# Substitutions in a nanobody directed at an HMA domain

The binder covers a surface formed by one helix, the neighbouring strand and the loop that follows that strand. The helix presents aliphatic side chains and lysines, while the strand offers backbone hydrogen bonds beside a tyrosine and several polar groups. The target is an HMA domain-containing protein from Pentapetalae, and the binder is a nanobody (VHH).

Target sequence: MANVVEVKVGLHCEDCIKKILKAIKKIEDIETYNVDTQLNKVMVTGNVTTEQVIRVLQKIGKNATAWEDAETNK

Starting binder sequence: QLQLVESGGGLVQAGGSMRLSCAASGFTLDLETGWHRQAPGKQRELVAKIEGGDTDYDDSVKGRFTISRDNTKNTVYLQMNSLKVEDTAVYYCAADPFVGGQISLYWGQGTQVTVSS

Here is the predicted structure of the unmutated complex.
């Protein structure tokens, strides 16, 4: 099953971006990804779930939330 | 236009050598660049990657394959020595350049490597 996962996570420094990319790339069934540093948004496509992506980021010390949750308070 | 183009594949006998090239257009190869391969009936797998002079290899190719980058030609190479029949696959390069505040994964179209016994 191929999903599009979007999460909000701090992308304010080059080292943070590198750590996040390294962690995401370790997820085996990734097809594509995009990191938008202006929106603090990470998108991952593949056989992945939002919980999996959030867990991977938490292991490296990065708090991430589902993108929809970050946008619903407008 | 952002593009990765692989070349250098072909037929080689086991024990032989081959060098693959991955040339980038429209962006600079300055973040991680890697070679992946997909053998018939198998999933695509990482073979080697290079970022800022640091290299990493899958265990199955360590000591036989070398990844390198030539920034003056905006090209990444994969030198493959002591080739085995098991190395037969389509080889793809991938890069995730930082352009316009975004990082996106790009793939080349692939180049076939066939190792005959």
């Amino acid at each position: 099953m191929a999903n599009v996962v979007e999460v909000k996570v701090g992308l304010h420094c080059e080292d943070c971006i590198k750590k996040i990319l390294k962690a995401i790339k370790k997820i085996e069934d990734i097809e594509t990804y995009n990191v938008d540093t202006q929106l603090n948004k990470v998108m991952v496509t593949g056989n992945v779930t939002t919980e999996q992506v959030i867990r991977v980021l938490q292991k490296i010390g990065k708090n991430a939330t589902a993108w929809e949750d970050a946008e619903t308070n407008k | 236009q952002l593009q990765l183009v692989e070349s250098g594949g072909g037929l080689v006998q086991a024990g032989g050598s081959m060098r693959l090239s991955c040339a980038a257009s429209g962006f600079t190869l300055d973040l991680e660049t890697g070679w992946h391969r997909q053998a018939p009936g198998k999933q695509r797998e990482l073979v080697a990657k290079i970022e800022g002079g640091d290299t990493d290899y899958d265990d199955s190719v360590k000591g036989r394959f070398t990844i390198s980058r030539d920034n003056t030609k905006n090209t990444v190479y994969l030198q493959m020595n002591s080739l085995k029949v098991e190395d037969t696959a389509v080889y793809y390069c991938a890069a995730d350049p930082f352009v316009g505040g975004q990082i996106s994964l790009y793939w080349g179209q692939g180049t076939q490597v066939t190792v005959s016994s």

Numbering is sequential along each chain and follows no antibody scheme. All structures and outcomes are computed rather than measured, with each effect inferred by comparing predicted interfaces. Each step modifies the best design so far, called the reference.

## 1. I103R

Against the starting reference, I103R is predicted to bind worse. In the binder's CDR3 loop, I103 rests against target L21 and forms a backbone hydrogen bond with target V35. Arginine brings a charge to this nonpolar patch, a plausible cost, although the variant has no reliable pose to confirm it.

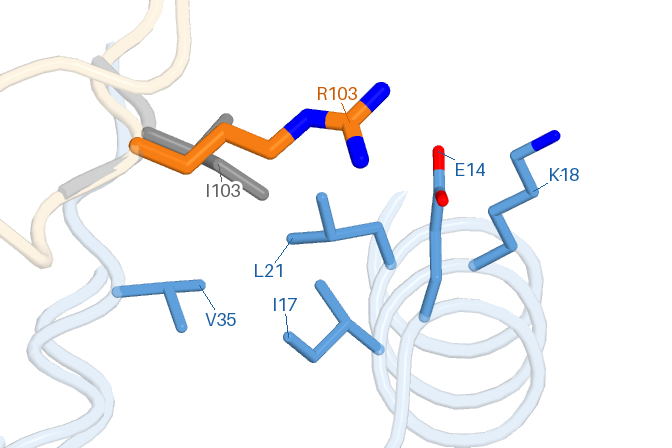
I103R is shown with the old side chain in gray, the new one in orange, and target residues including I17, L21 and V35 in blue. Throughout, dashed lines are the polar contacts of just the one model drawn; the text counts only contacts that most of the models share.

## 2. Q102G

The Q102G variant loses much of its predicted affinity. Q102, in CDR3, hydrogen-bonds to target N34 and D36 and lies against the latter. Glycine removes that side chain and loosens the backbone, either of which may explain why the binder is no longer placed with confidence.

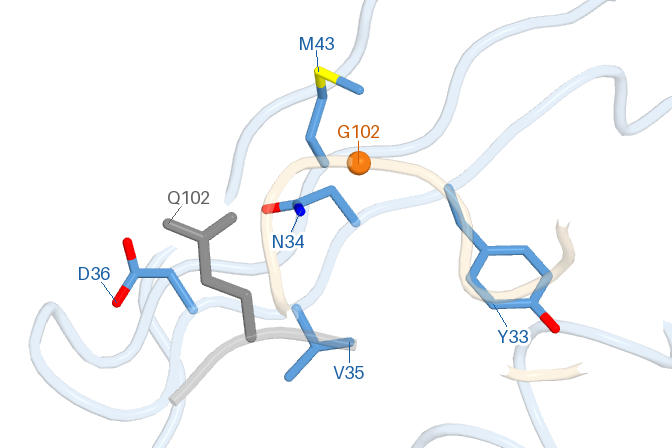
Q102G is overlaid on the reference pose near target N34 and D36.

## 3. E51D+I103L

Carrying E51D+I103L, the binder is severely impaired in modelled binding. E51, in CDR2, makes no steady contact with the target, whereas I103 touches target L21 and V35. Both substitutions are conservative, yet no dependable pose emerges, and this step alone cannot separate their effects.

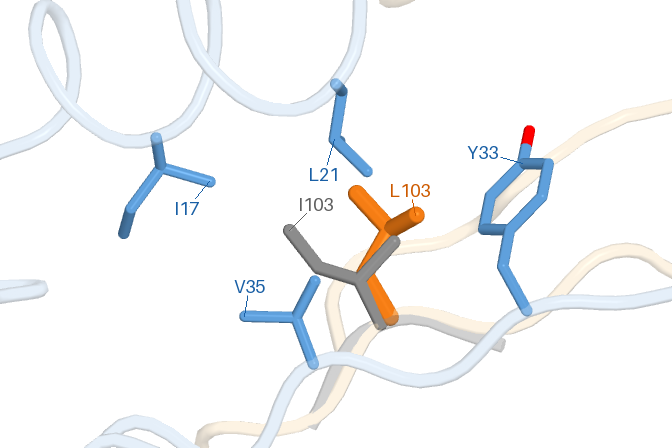
I103L is shown with target I17, L21, Y33 and V35.

## 4. S104I

For S104I, the computed consequence is that binding worsens. The hydroxyl of binder S104, in CDR3, hydrogen-bonds to N34 on the target strand. Isoleucine cannot make this bond and adds branched bulk beside a polar partner. Either could account for the loss, but its new contacts are uncertain.

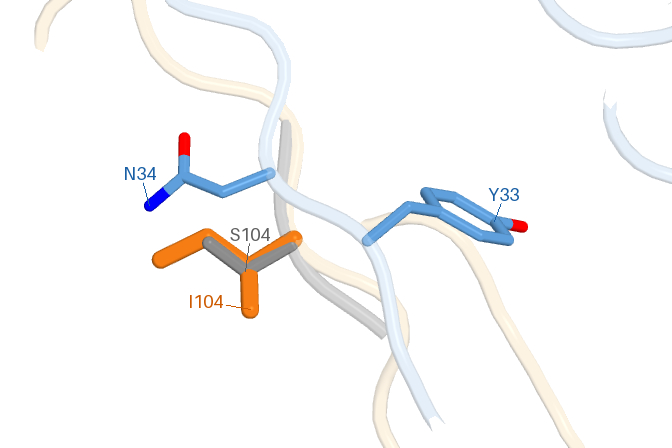
S104I is shown beside target Y33 and N34.

## 5. I103L

According to the prediction, I103L alone binds far worse than the reference, so the loss in step 3 does not require E51D. Leucine matches isoleucine in size but branches farther from the backbone. Shape therefore seems to matter against target L21, beyond hydrophobicity, though no reliable pose shows how.

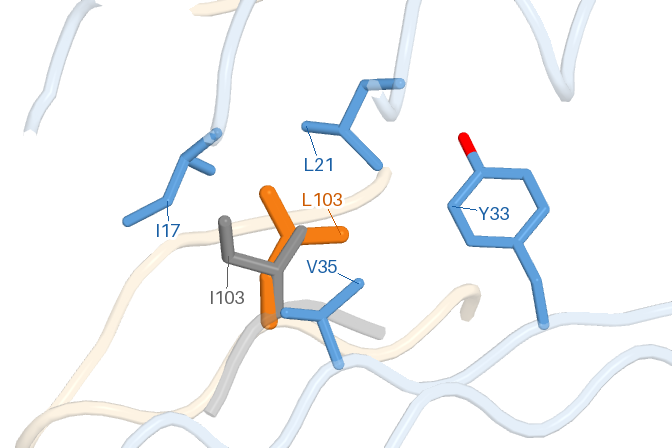
I103L is shown among target I17, L21, Y33 and V35.

## 6. I103N

Set against the reference, I103N is predicted to be far worse, and its placement is unresolved. Asparagine replaces the hydrocarbon that meets target L21 with a short polar amide, which is probably costly to remove from water and covers the patch poorly.

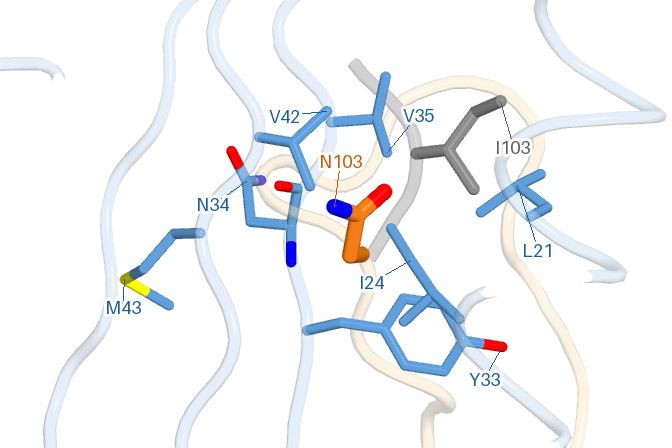
I103N is overlaid on the reference pose near target L21, Y33 and V35.

## 7. E32L+G101F

The E32L+G101F variant suffers a large loss of computed affinity. In the reference, E32 of CDR1 forms a salt bridge with target K25, and G101 of CDR3 hydrogen-bonds through its backbone to target T37. Leucine removes the charge, and phenylalanine adds a ring near the target loop. No trustworthy pose results, and neither substitution can be singled out.

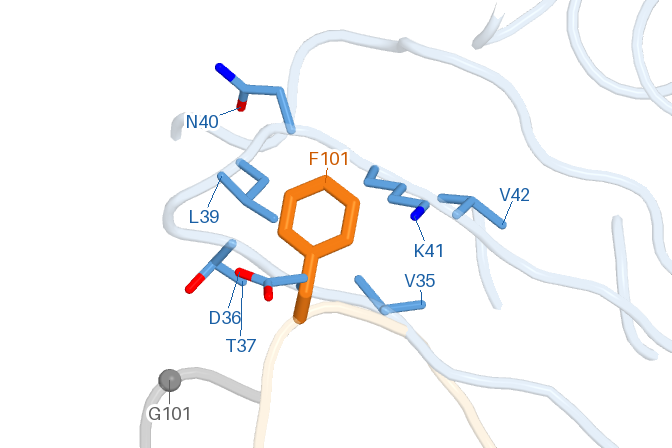
G101F is overlaid on the reference pose near target V35, D36 and T37.

## 8. G101L

With G101L, the binder is strongly impaired in predicted binding. Leucine could in principle keep the backbone bonds that G101 makes to target T37, but the variant has no well-defined pose. This particular side chain may disturb the local shape of CDR3.

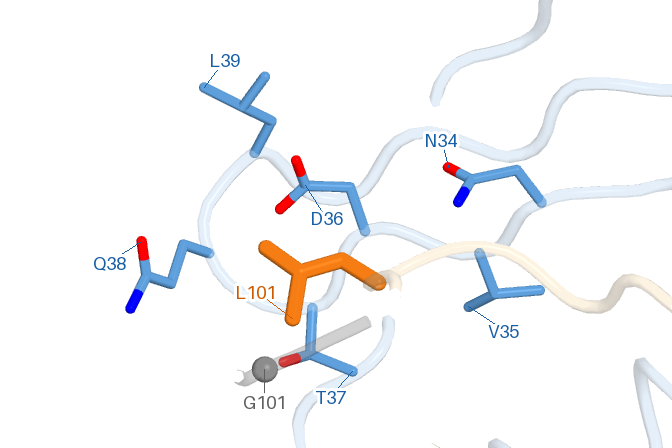
G101L is overlaid on the reference pose near target D36, T37 and Q38.

## 9. G101T+I103V

The expected consequence of G101T+I103V is weaker binding. Threonine adds a branch where the binder backbone meets target T37, and valine shortens the side chain that reaches target L21. The new contacts cannot be established, and the loss belongs to the pair. The starting design remains the reference.

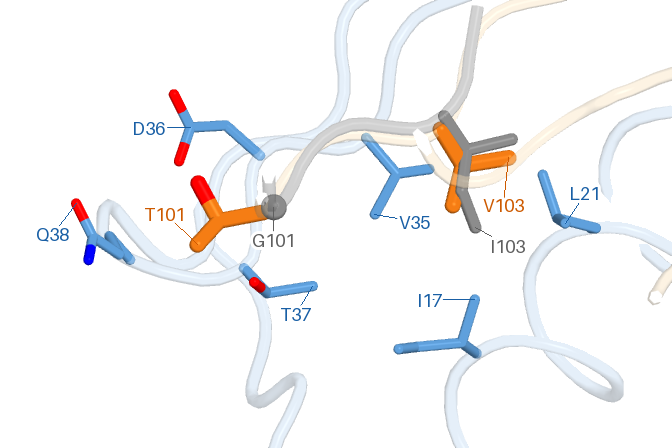
G101T+I103V is shown with target L21, V35, T37 and Q38.

## 10. I103Y

The prediction has I103Y binding better than the reference. Tyrosine keeps the backbone bond to target V35 and extends the packing from L21 alone to target I17, L21, V35 and T37, while binder F98 loses its contact with T37. Broader coverage of the patch between helix and strand probably explains the gain. I103Y is carried forward.

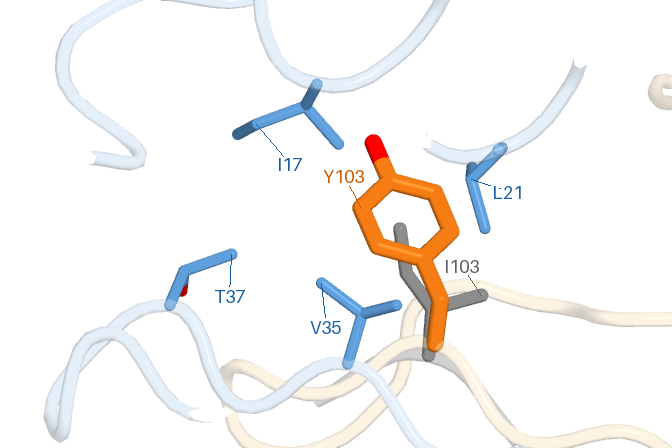
I103Y is shown with target I17, L21, V35 and T37.

## 11. L105P

Compared with the new reference, L105P is predicted to be better. L105, in CDR3, lies against target T32 and Y33 and makes backbone hydrogen bonds to both. Proline, which has no backbone NH, keeps only the packing against Y33, and binder S104 also loses its bond to target N34.

Elsewhere, binder L31, F98 and Q102 gain packing against target K18, T37 and N34, respectively. Proline may stiffen CDR3 in a shape that favors these contacts enough to outweigh the lost bonds. L105P joins the reference.

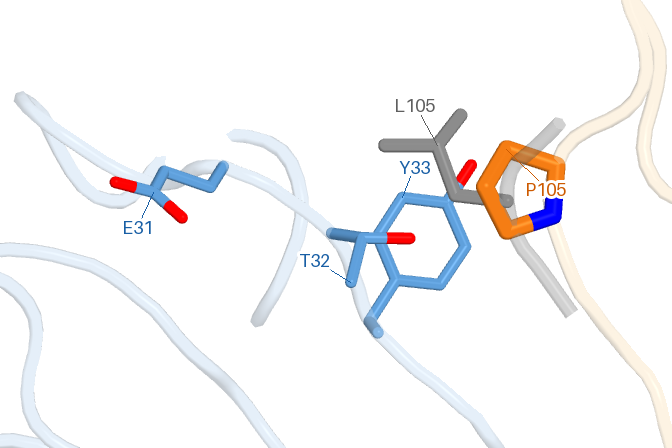
L105P is shown beside target E31, T32 and Y33.

## 12. D96W+P105M

The D96W+P105M variant drops sharply in modelled affinity and has no reliable pose. D96, in CDR3, forms a salt bridge with target K25 and both touches and hydrogen-bonds to target Y33. Tryptophan replaces this small acid with a bulky neutral ring, while methionine removes the constraint of proline beside Y33. Either or both may be responsible.

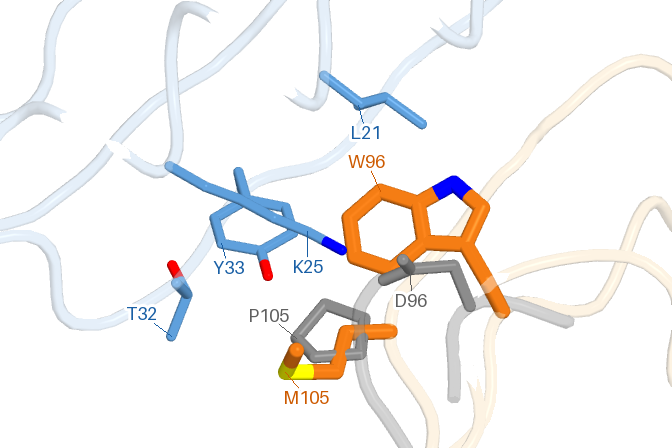
D96W+P105M is shown with target L21, K25, T32 and Y33.

## 13. G100R+Y103I

Carrying G100R+Y103I, the binder improves in predicted binding. CDR3 position 100 only grazes target Q38, as either glycine or arginine. The restored I103 keeps its contacts with target L21 and V35 but gives up I17 and T37. Meanwhile, binder F98 reaches target I17, binder D96 reaches L21, and S104 regains its bond to target N34 as Q102 stops packing there.

Neighbouring residues thus appear to cover some of the surface that tyrosine vacates. The slight contact of arginine does not explain the gain, and neither substitution is isolated. Both are carried forward.

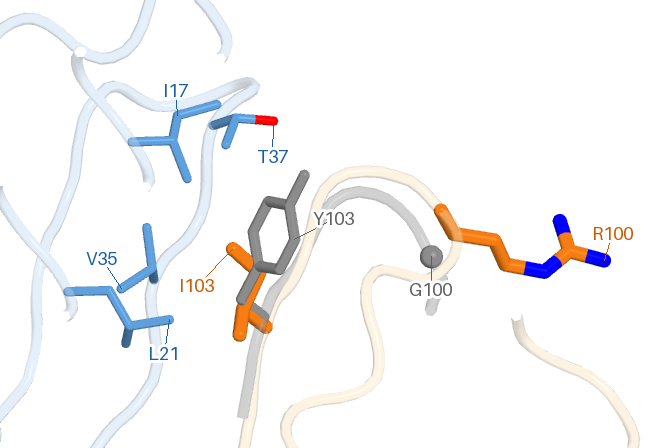
G100R+Y103I is shown with target I17, L21, V35 and T37.

## 14. G101H

In the case of G101H, computed binding holds about level. Histidine preserves the backbone bonds to target T37 and adds a contact with target Q38, without clear benefit. Glycine is therefore not essential here, at least in this background. The reference keeps G101.

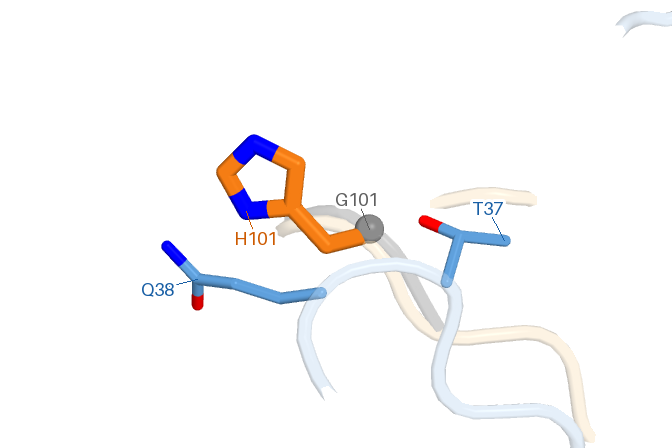
G101H is shown beside target T37 and Q38.

## 15. D96R+S104T

According to the prediction, D96R+S104T binds far worse than the reference. Binder D96 pairs with target K25 and contacts L21 and Y33, so arginine there may be repelled or crowded. Threonine retains the hydroxyl with which S104 bonds to target N34 and the Y33 backbone, but adds a methyl group. Charge reversal is a plausible cause, though it is not tested alone and the pose is uncertain.

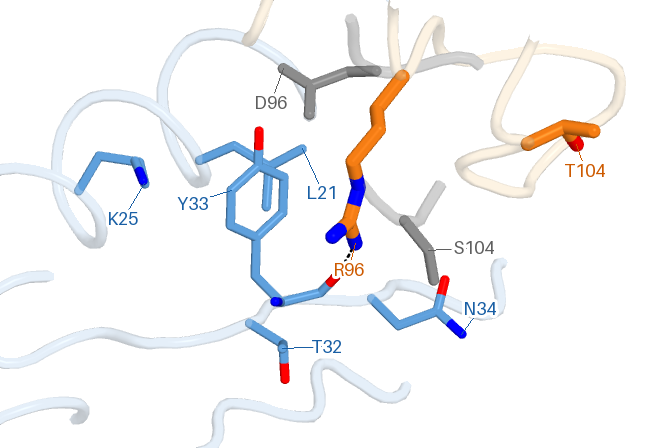
D96R+S104T is shown with target L21, K25, Y33 and N34.

## 16. G101E+P105I

Relative to the reference, G101E+P105I is predicted to be far worse. Glutamate introduces a charge where the binder backbone meets target T37, and isoleucine replaces the proline ring against target Y33. Without a dependable pose or separate variants, the loss cannot be apportioned.

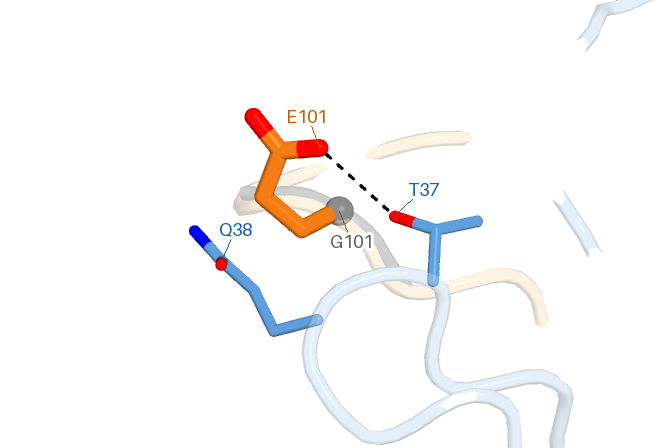
G101E is shown beside target T37 and Q38.

## 17. R100G+P105Q

The R100G+P105Q variant loses a great deal of expected affinity. Binder position 100 still only brushes target Q38, while Q105 keeps the packing against target Y33 and adds a hydrogen bond to it. These contacts do not explain the result. Both substitutions should make CDR3 more flexible, which could raise the cost of adopting the bound shape.

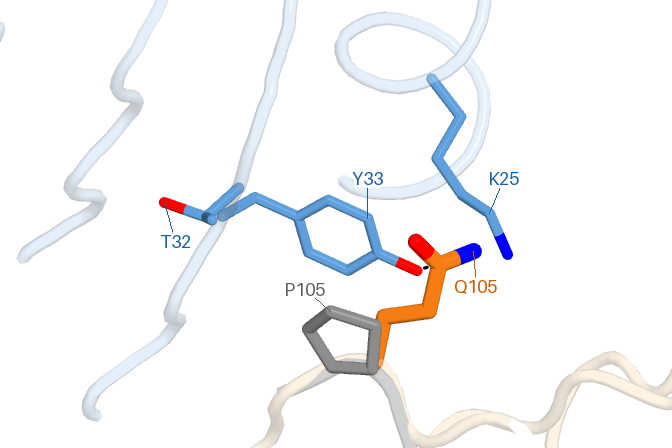
P105Q is shown with target K25, T32 and Y33.

## 18. G101L+I103M

With G101L+I103M, the binder is greatly impaired in modelled binding and cannot be placed reliably. Leucine again replaces the glycine bonded to target T37, and flexible methionine replaces the isoleucine against target L21 and V35. The loss is consistent with G101L alone in step 8, but the contribution of methionine is unknown.

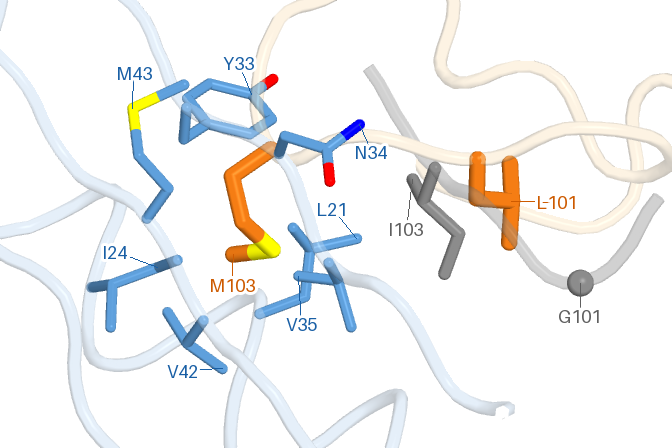
G101L+I103M is overlaid on the reference pose near target L21, Y33 and V35.

## Final design and target preferences

The best design is the reference from step 13, which is predicted to bind far better than the start. Because position 103 returns to isoleucine, its net substitutions are G100R+L105P.

Final binder sequence: QLQLVESGGGLVQAGGSMRLSCAASGFTLDLETGWHRQAPGKQRELVAKIEGGDTDYDDSVKGRFTISRDNTKNTVYLQMNSLKVEDTAVYYCAADPFVRGQISPYWGQGTQVTVSS

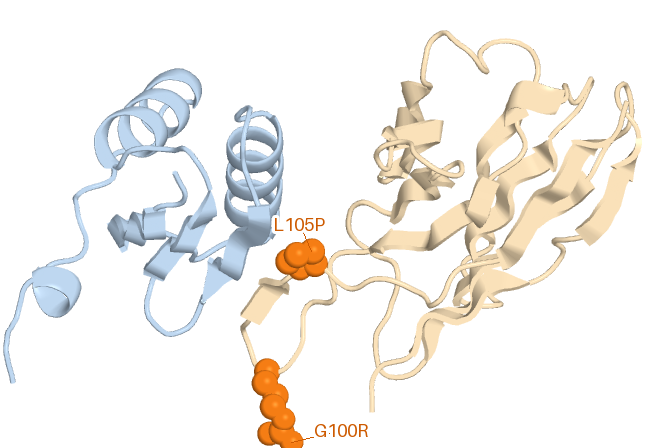
The final complex shows the target in pale blue and the binder in pale orange, with the side chains of G100R+L105P as orange spheres.

The predictions favor a CDR3 that runs along the target strand and loop, with backbone bonds from binder positions 101 and 103 to target T37 and V35. Polar side chains suit the neighbouring positions, with Q102 facing target N34 and D36, and the small S104 bonding to N34 and the Y33 backbone. On the helix, binder E32 and D96 pair with target K25, while the nonpolar L31 and F98 cover target K18 and I17. Both acids appear worth keeping, although each is replaced only alongside another substitution.

At binder position 103, the predictions favor isoleucine or tyrosine, depending on the surrounding sequence, and disfavor leucine, asparagine and arginine. Position 101 accepts glycine or, in the final background, histidine, whereas leucine is best avoided, as are glycine at 102 and isoleucine at 104. Proline is favored at 105 against target Y33, together with arginine at 100, whose separate contribution remains unresolved.